Side-chain chemistry of a minibinder against a Meloidogyne Kunitz domain

A small hydrophobic patch among lysines and arginines poses two chemical problems at once: a binder must cover the nonpolar surface while accommodating the charges around it. The target here, a BPTI/Kunitz inhibitor domain-containing protein from Meloidogyne, presented such a site to an 86-residue helical minibinder. All structures and binding effects below were computed and would need experimental confirmation.

Target sequence: MNSSHSEDREGHSQTTGSPTLFKKRCQKDKDEGNSDCNKPHPTDSWWYAKADKECKSFKYKGCGGNNNRFKSKSLCEKACKKK

Starting binder: PLEEELSENNITGEQLYQAAKAYIREIAEEDNGGLITRAELEGFFNQILSVIRTEGSVDAVMGVVDDIVMEIDAIAEARRRALAAQ

A model of the two together, with the target as the first chain:
Amino acid sequence: MNSSHSEDREGHSQTTGSPTLFKKRCQKDKDEGNSDCNKPHPTDSWWYAKADKECKSFKYKGCGGNNNRFKSKSLCEKACKKK
Amino acid sequence: PLEEELSENNITGEQLYQAAKAYIREIAEEDNGGLITRAELEGFFNQILSVIRTEGSVDAVMGVVDDIVMEIDAIAEARRRALAAQ
């Protein structure tokens, strides 16, 4: 049994889930992080509030967190509000 | 290696690379209409690939993608201003 004779299995839209993959960051809760690393870098940041469908600012504590965090409102809107 | 799963939910490096490329292409072509050259776009793709190979994390790739979007916006804005000055 050494040959596979099959038709093309083209999972046409599944292999290009690029917007869905990047939209996963938009589904996470706000995570302000912590100060528990060697050099915390607290900064004003932005996150996508899915319940409100808008980007909101928050003060990131400098360490940890999740990737629903952006350096600017524009970045957040491009990633999470763009269709 | 691109075929290994990264830290976030069964996402391989290849899937992440293709997702990041598609997103960057969308930003460059749909949002900044022709102001970003193909050569520049390919350079951004190589930058993403390098981060996947050296860092191997979804977070690192999201970070470099955010940096690239900022760079695309800056390049496009400078070129729009130069065209308006002619």

Initially, binder Tyr23 on helix 1 and Met62 and Val65 on helix 3 met target Phe22, while binder Asp66, Asp67 and Asp73 paired with target Arg25, Lys71 and Lys78, respectively. Each mutant was made from and compared with the best design so far, termed the template.

I11N+A19N+V58Y was a predicted gain for binding. Binder Ala19 had rested against target Ser18; in a shifted pose, Asn19 hydrogen-bonded to target Thr20 and touched Leu21. Binder Tyr23 also reached target Leu21 and Lys78, although Val65 loosened from target Phe22. Neither Asn11 nor Tyr58 of the binder made steady contact, making the new amide a plausible but unisolated contributor. This mutant became the template.

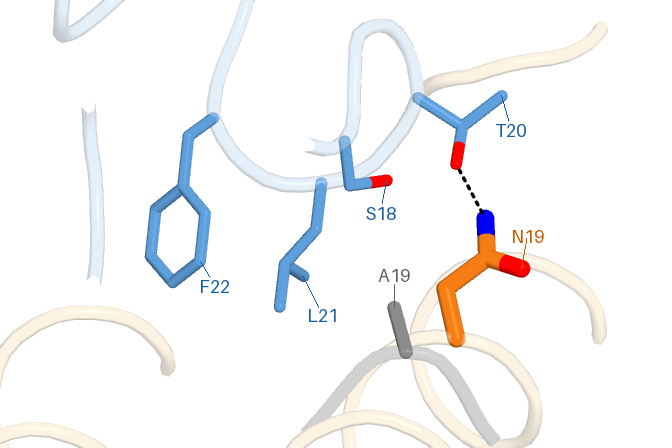
A19N near target Ser18, Thr20, Leu21 and Phe22, with the old side chain gray, the new one orange and target residues blue. Dashes in these pictures mark polar contacts in a single prediction; the text counts only contacts that most of the models share.

For this binder, Q18N+M62F+V64A was predicted to hinder binding severely. Binder Met62 had spanned target Leu21, Phe22 and Arg25, whereas the more rigid phenylalanine reached only Phe22. Binder helix 1 gained contacts with that ring, but its Tyr23 lost target Leu21 and Lys78. Binder positions 18 and 64 made no steady contact before or after.

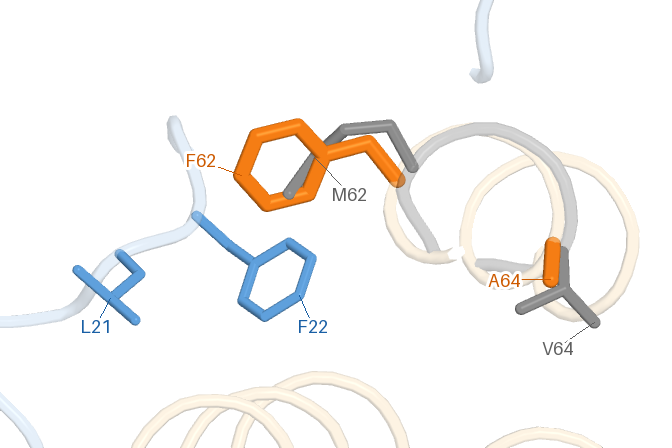
M62F and V64A near target Leu21 and Phe22, with the old binder superimposed on the new pose.

With E3R+E30R+D66N, predicted binding deteriorated sharply, and no reliable complex emerged. In the template, binder Glu30 and Asp66 formed salt bridges with target Lys83 and Arg25. Reversing one charge and neutralizing the other probably weakened attraction to this basic surface.

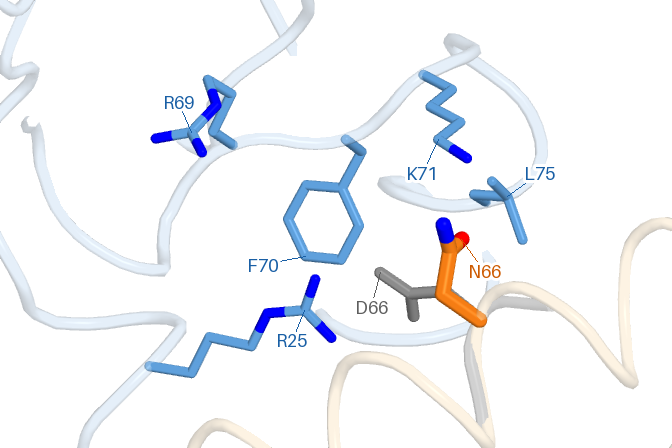
D66N overlaid on the template pose, near target Arg25, Lys71 and Leu75.

N10L+N19D+D31Q appeared strongly unfavorable to binding in the model. Binder Asp19 touched target Phe22 but lacked the asparagine's contacts with Thr20 and Leu21, and the pose shifted. Aspartate resembles asparagine in shape but cannot donate a side-chain hydrogen bond, which may have mattered. The other edits changed little in their own contacts.

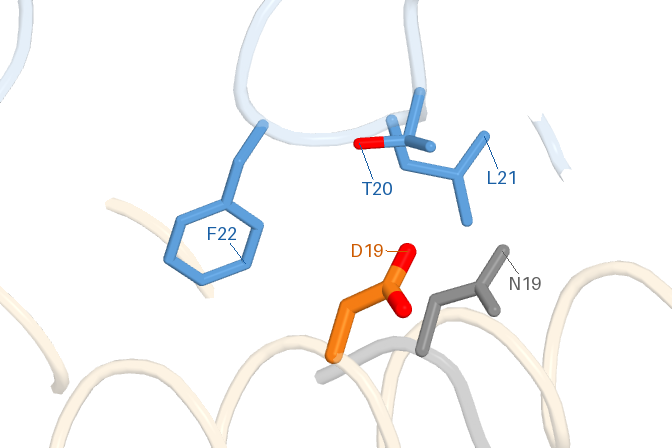
N19D beside target Thr20, Leu21 and Phe22.

The E30V+M62V+D66Q edits greatly compromised predicted affinity and left the binder's placement uncertain. They removed the acids paired with target Lys83 and Arg25, and put a short, branched valine where binder Met62 had covered target Leu21 and Phe22. Either kind of loss could have been responsible.

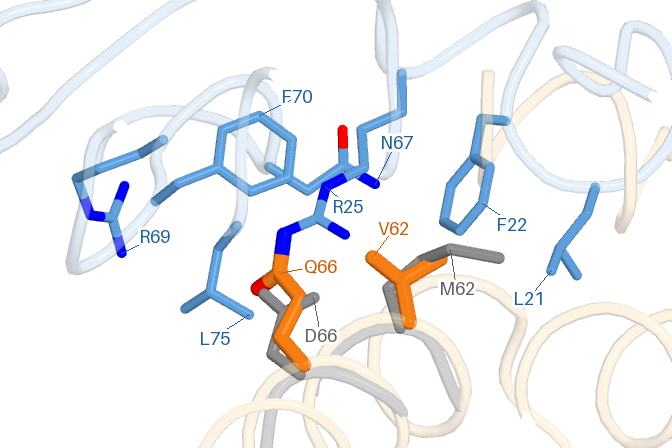
D66Q and M62V overlaid on the template pose, near target Leu21, Phe22 and Arg25.

Under N10Q+A20Y+E30Y, predicted affinity fell steeply, with no dependable binding geometry. Binder Ala20 had only grazed target Leu21, and a tyrosine there may have crowded the interface. The salt bridge from binder Glu30 to target Lys83 was also forfeited.

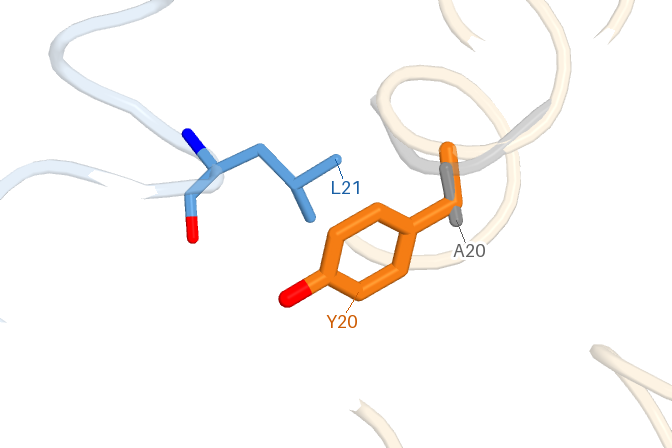
A20Y overlaid on the template pose, near target Leu21.

L6E+D59F+M70V was a large predicted loss, and the complex could not be modelled with confidence. Binder Asp59 had hydrogen-bonded to target Asn67, which a phenylalanine side chain cannot do. At binder position 70, valine probably lacked methionine's reach toward target Lys71 and Leu75.

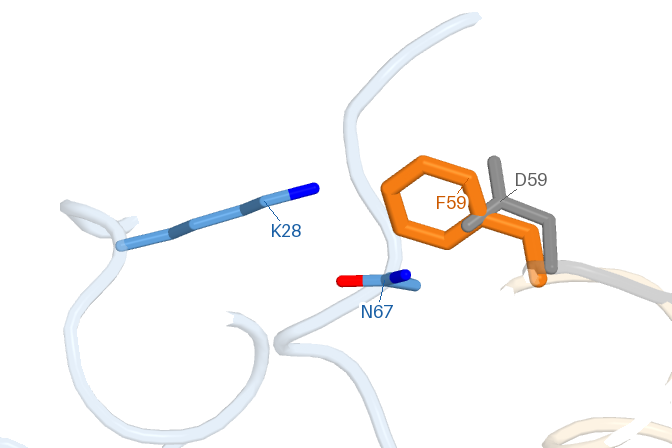
D59F overlaid on the template pose, near target Lys28 and Asn67.

L6F+L16F+M62E was expected to hinder binding greatly. In a shifted pose, binder Glu62 retained target Phe22 and Arg25 and hydrogen-bonded to Asn67, but lost Leu21. The new bond may not have repaid the cost of placing a carboxylate against nonpolar surface. Neither new phenylalanine engaged the target steadily.

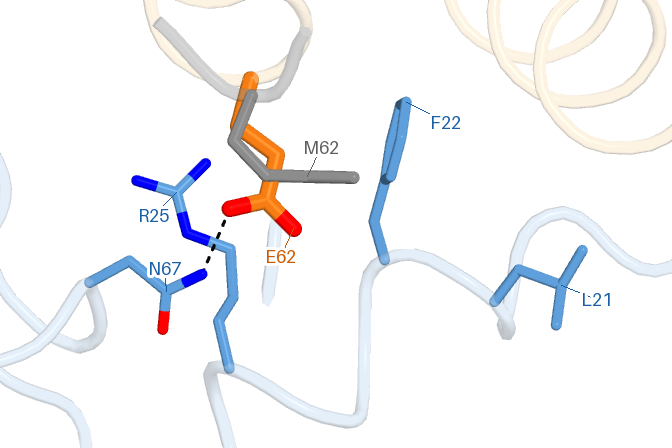
M62E among target Leu21, Phe22, Arg25 and Asn67.

With E3W+L16M+D59Y, computed binding worsened markedly, and no trustworthy arrangement was found. Binder Glu3 and Leu16 had made little or no contact, so suspicion fell on position 59, where a ring again replaced the small acid bonded to target Asn67.

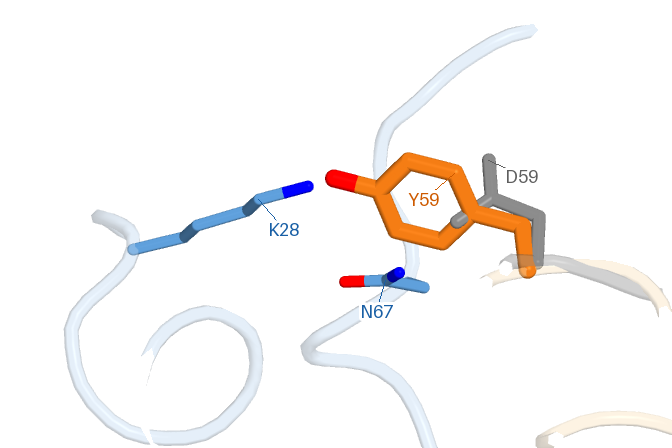
D59Y overlaid on the template pose, near target Lys28 and Asn67.

Y23F+E26T+D66Q seemed highly unfavorable to predicted binding and gave no credible complex. Binder Tyr23 had hydrogen-bonded to the backbone of target Lys78 and Ala79; phenylalanine kept the ring but lacked the hydroxyl. Binder Glu26 had been peripheral, but the simultaneous loss of the charge facing target Arg25 prevented assigning blame to the hydroxyl.

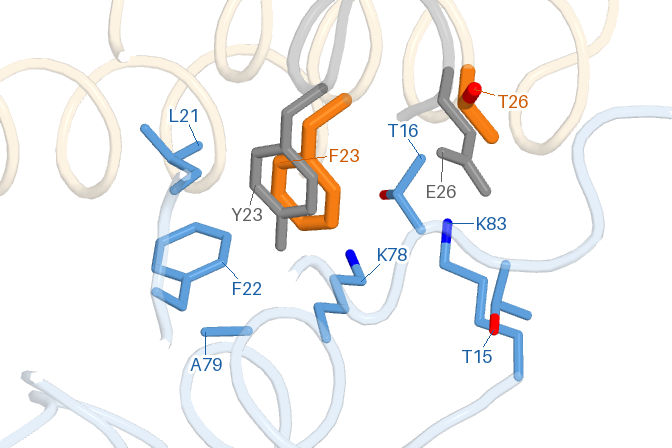
Y23F and E26T overlaid on the template pose, near target Phe22, Lys78, Ala79 and Lys83.

The E3I+L6Y+N19D edits compromised predicted affinity. Binder Asp19 lay against target Pro19 and Phe22, again without the hydrogen bond to Thr20, and binder Tyr23 lost target Leu21. Because the accompanying loop edits made no steady contact, this strengthened the inference that position 19 preferred the amide.

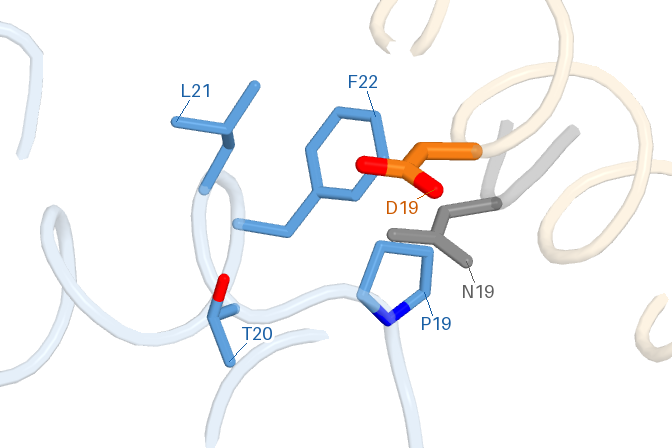
N19D beside target Pro19, Thr20, Leu21 and Phe22.

Under L16Y+D67F+M70Q, expected affinity dropped far, and the pose became indeterminate. Binder Asp67 had paired with target Lys71, while binder Met70 lay along that lysine and Leu75. The mutant offered Lys71 no countercharge from either position, a likely liability.

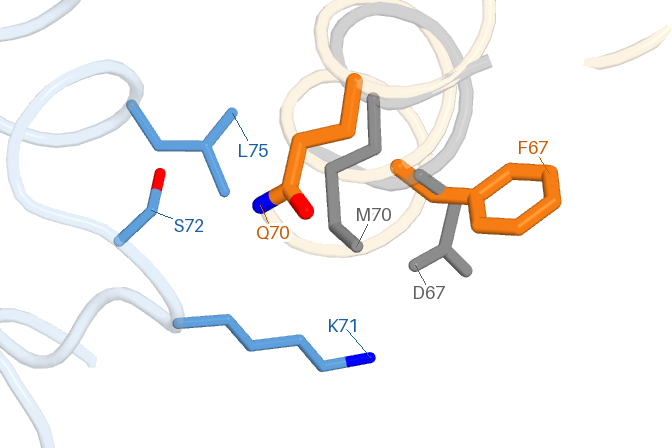
M70Q and D67F overlaid on the template pose, near target Lys71, Ser72 and Leu75.

V65Y+D66K+D73E was a severe predicted loss, without a well-defined complex. Lysine at binder position 66 would face target Arg25, presumably turning attraction into repulsion. Tyrosine also added bulk beside target Phe22, while the acid facing target Lys78 was lengthened but kept its charge.

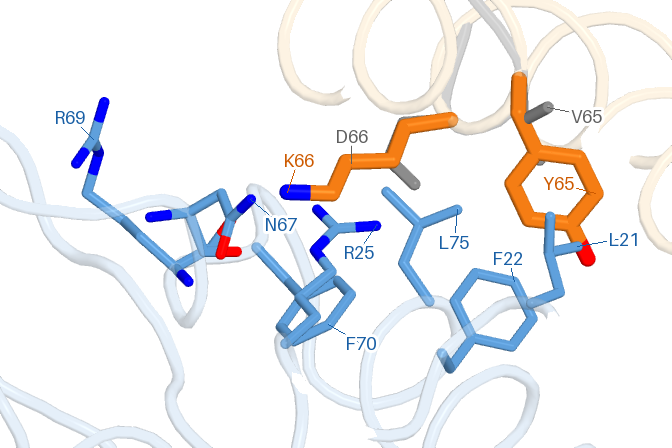
D66K and V65Y overlaid on the template pose, near target Phe22, Arg25 and Leu75.

Y23R+E30P+D67L was computed to hinder binding badly, leaving no reliable pose. Arginine replaced the binder ring that had covered target Leu21 and Phe22, bringing positive charge near Lys78. The acids paired with target Lys83 and Lys71 disappeared, and proline may have distorted binder helix 1.

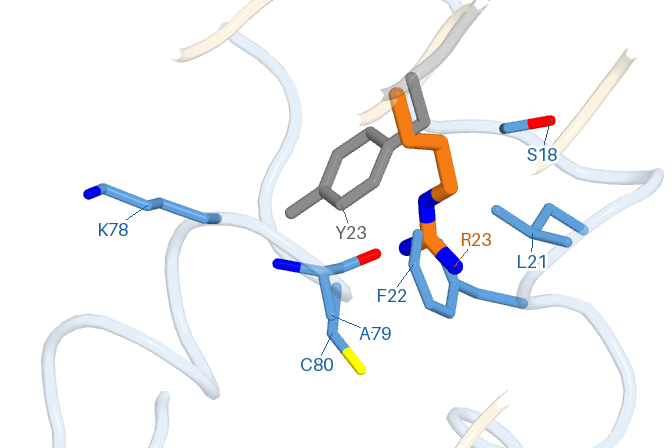
Y23R overlaid on the template pose, near target Leu21, Phe22, Lys78 and Ala79.

With E26M+M62F+E77A, predicted binding deteriorated. Binder Phe62 nevertheless kept methionine's partners, target Leu21, Phe22 and Arg25, and added Asn67. As the pose shifted, binder Asn19 bonded to the backbone of target Thr20 and Leu21, while binder Tyr23 lost target Leu21 and Lys78. The contacts did not clearly explain the decline, although removing acids may have reduced electrostatic attraction.

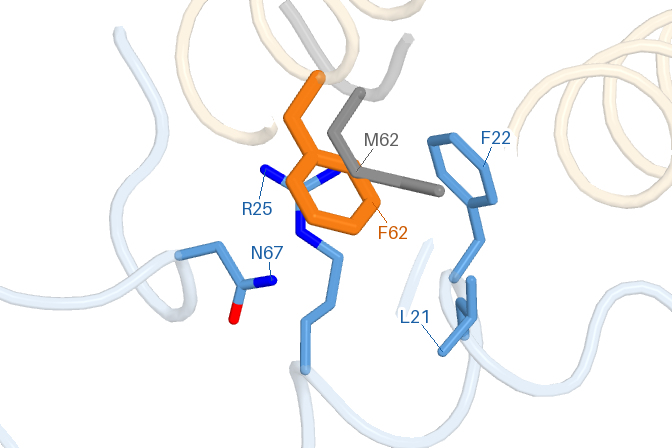
M62F among target Leu21, Phe22, Arg25 and Asn67.

N11V+M62F+M70E appeared favorable to binding in the prediction. Binder Phe62, Asn19 and Tyr23 rearranged their contacts as in the preceding mutant, so the phenylalanine alone could not explain the gain. Here, however, binder Val11 restored a nonpolar loop contact with target Leu21, and binder Glu70 kept methionine's contacts with target Lys71 and Leu75 while adding a salt bridge to the lysine. Glutamate plausibly supplied both reach and charge. This mutant became the template.

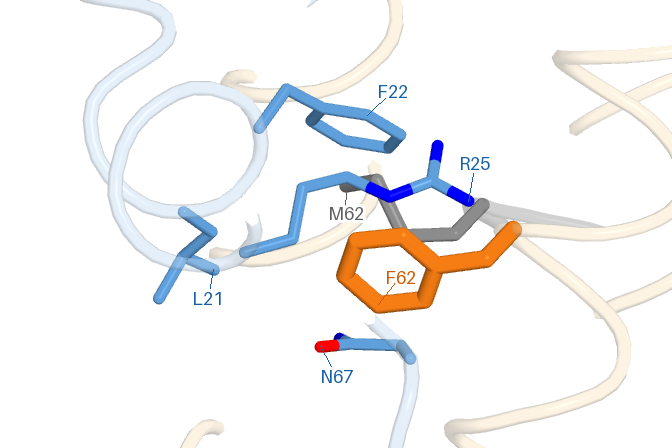
M62F with target Leu21, Phe22, Arg25 and Asn67 drawn.

The A20Y+Y58H+E70V edits heavily compromised predicted affinity, and the binder could not be placed reliably. Binder Ala20 now sat against target Phe22, probably leaving little room for tyrosine, and valine removed the new salt bridge to target Lys71. Binder Tyr58 had made only glancing contact.

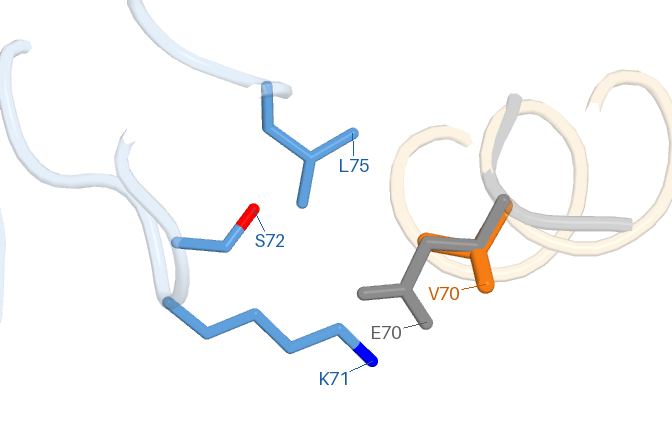
E70V overlaid on the template pose, near target Lys71, Ser72 and Leu75.

Under A22L+E26Q+D31G, predicted affinity hardly moved, and the template was retained. Binder Leu22 kept target Pro19 but lost Ser18. Binder Gln26 touched target Pro19 in place of glutamate's salt bridges to Lys23 and Lys82, and binder Gly31 gave up another bridge to Lys82. These ion pairs at the rim thus seemed dispensable, unless the other changes compensated.

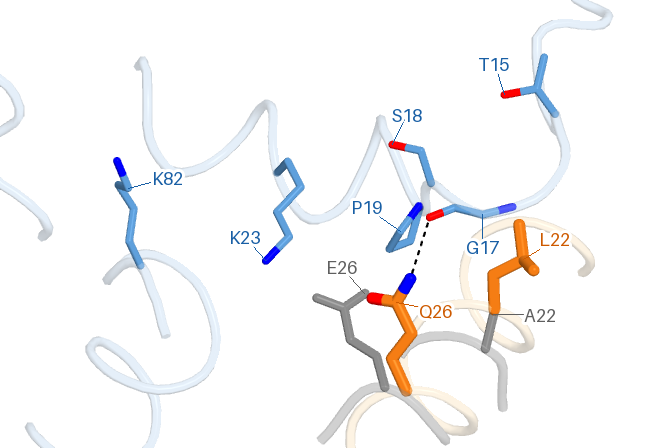
A22L and E26Q near target Ser18, Pro19, Lys23 and Lys82.

The best design overall carried I11V+A19N+V58Y+M62F+M70E relative to the start. Its interface was modelled with confidence, and its predicted binding was far better than that of the starting binder.

Final binder: PLEEELSENNVTGEQLYQNAKAYIREIAEEDNGGLITRAELEGFFNQILSVIRTEGSYDAVFGVVDDIVEEIDAIAEARRRALAAQ

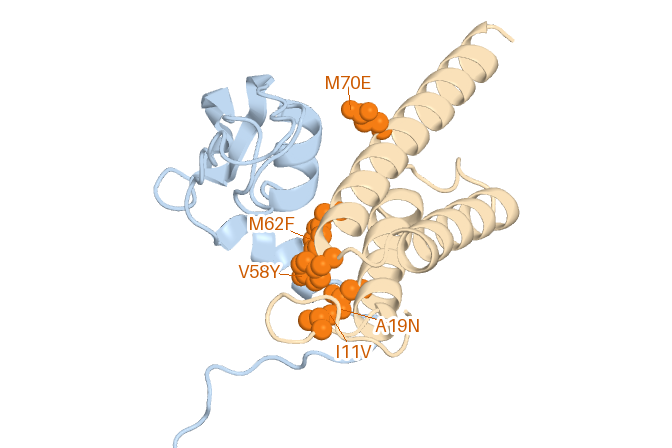
The final complex, with the target pale blue, the binder pale orange and side chains that differ from the start as orange spheres.

The predictions favored nonpolar cover for target Leu21 and Phe22, supplied by binder Val11, a small Ala20, an aromatic Tyr23, Val65 and a large hydrophobe at position 62, where phenylalanine's merit depended on the accompanying edits. Beside this patch, they favored an amide at binder position 19 to hydrogen-bond with the target backbone. Along helix 3, the favored design set acids against the basic border: binder Asp66 with target Arg25, Asp67 and Glu70 with target Lys71, and Asp73 with target Lys78, while binder Val69 covered target Leu75.

Since every mutant combined several edits, these individual preferences remained inferences. The changes to avoid, as predicted, were loss of the acid at binder position 66 or 67, aspartate at 19, rings at 20 or 59, replacement of Tyr23, and valine or glutamate at 62. Valine and glutamine at 70 likewise appeared only in poorer mutants, whereas binder positions 22, 26 and 31 tolerated change in the final template.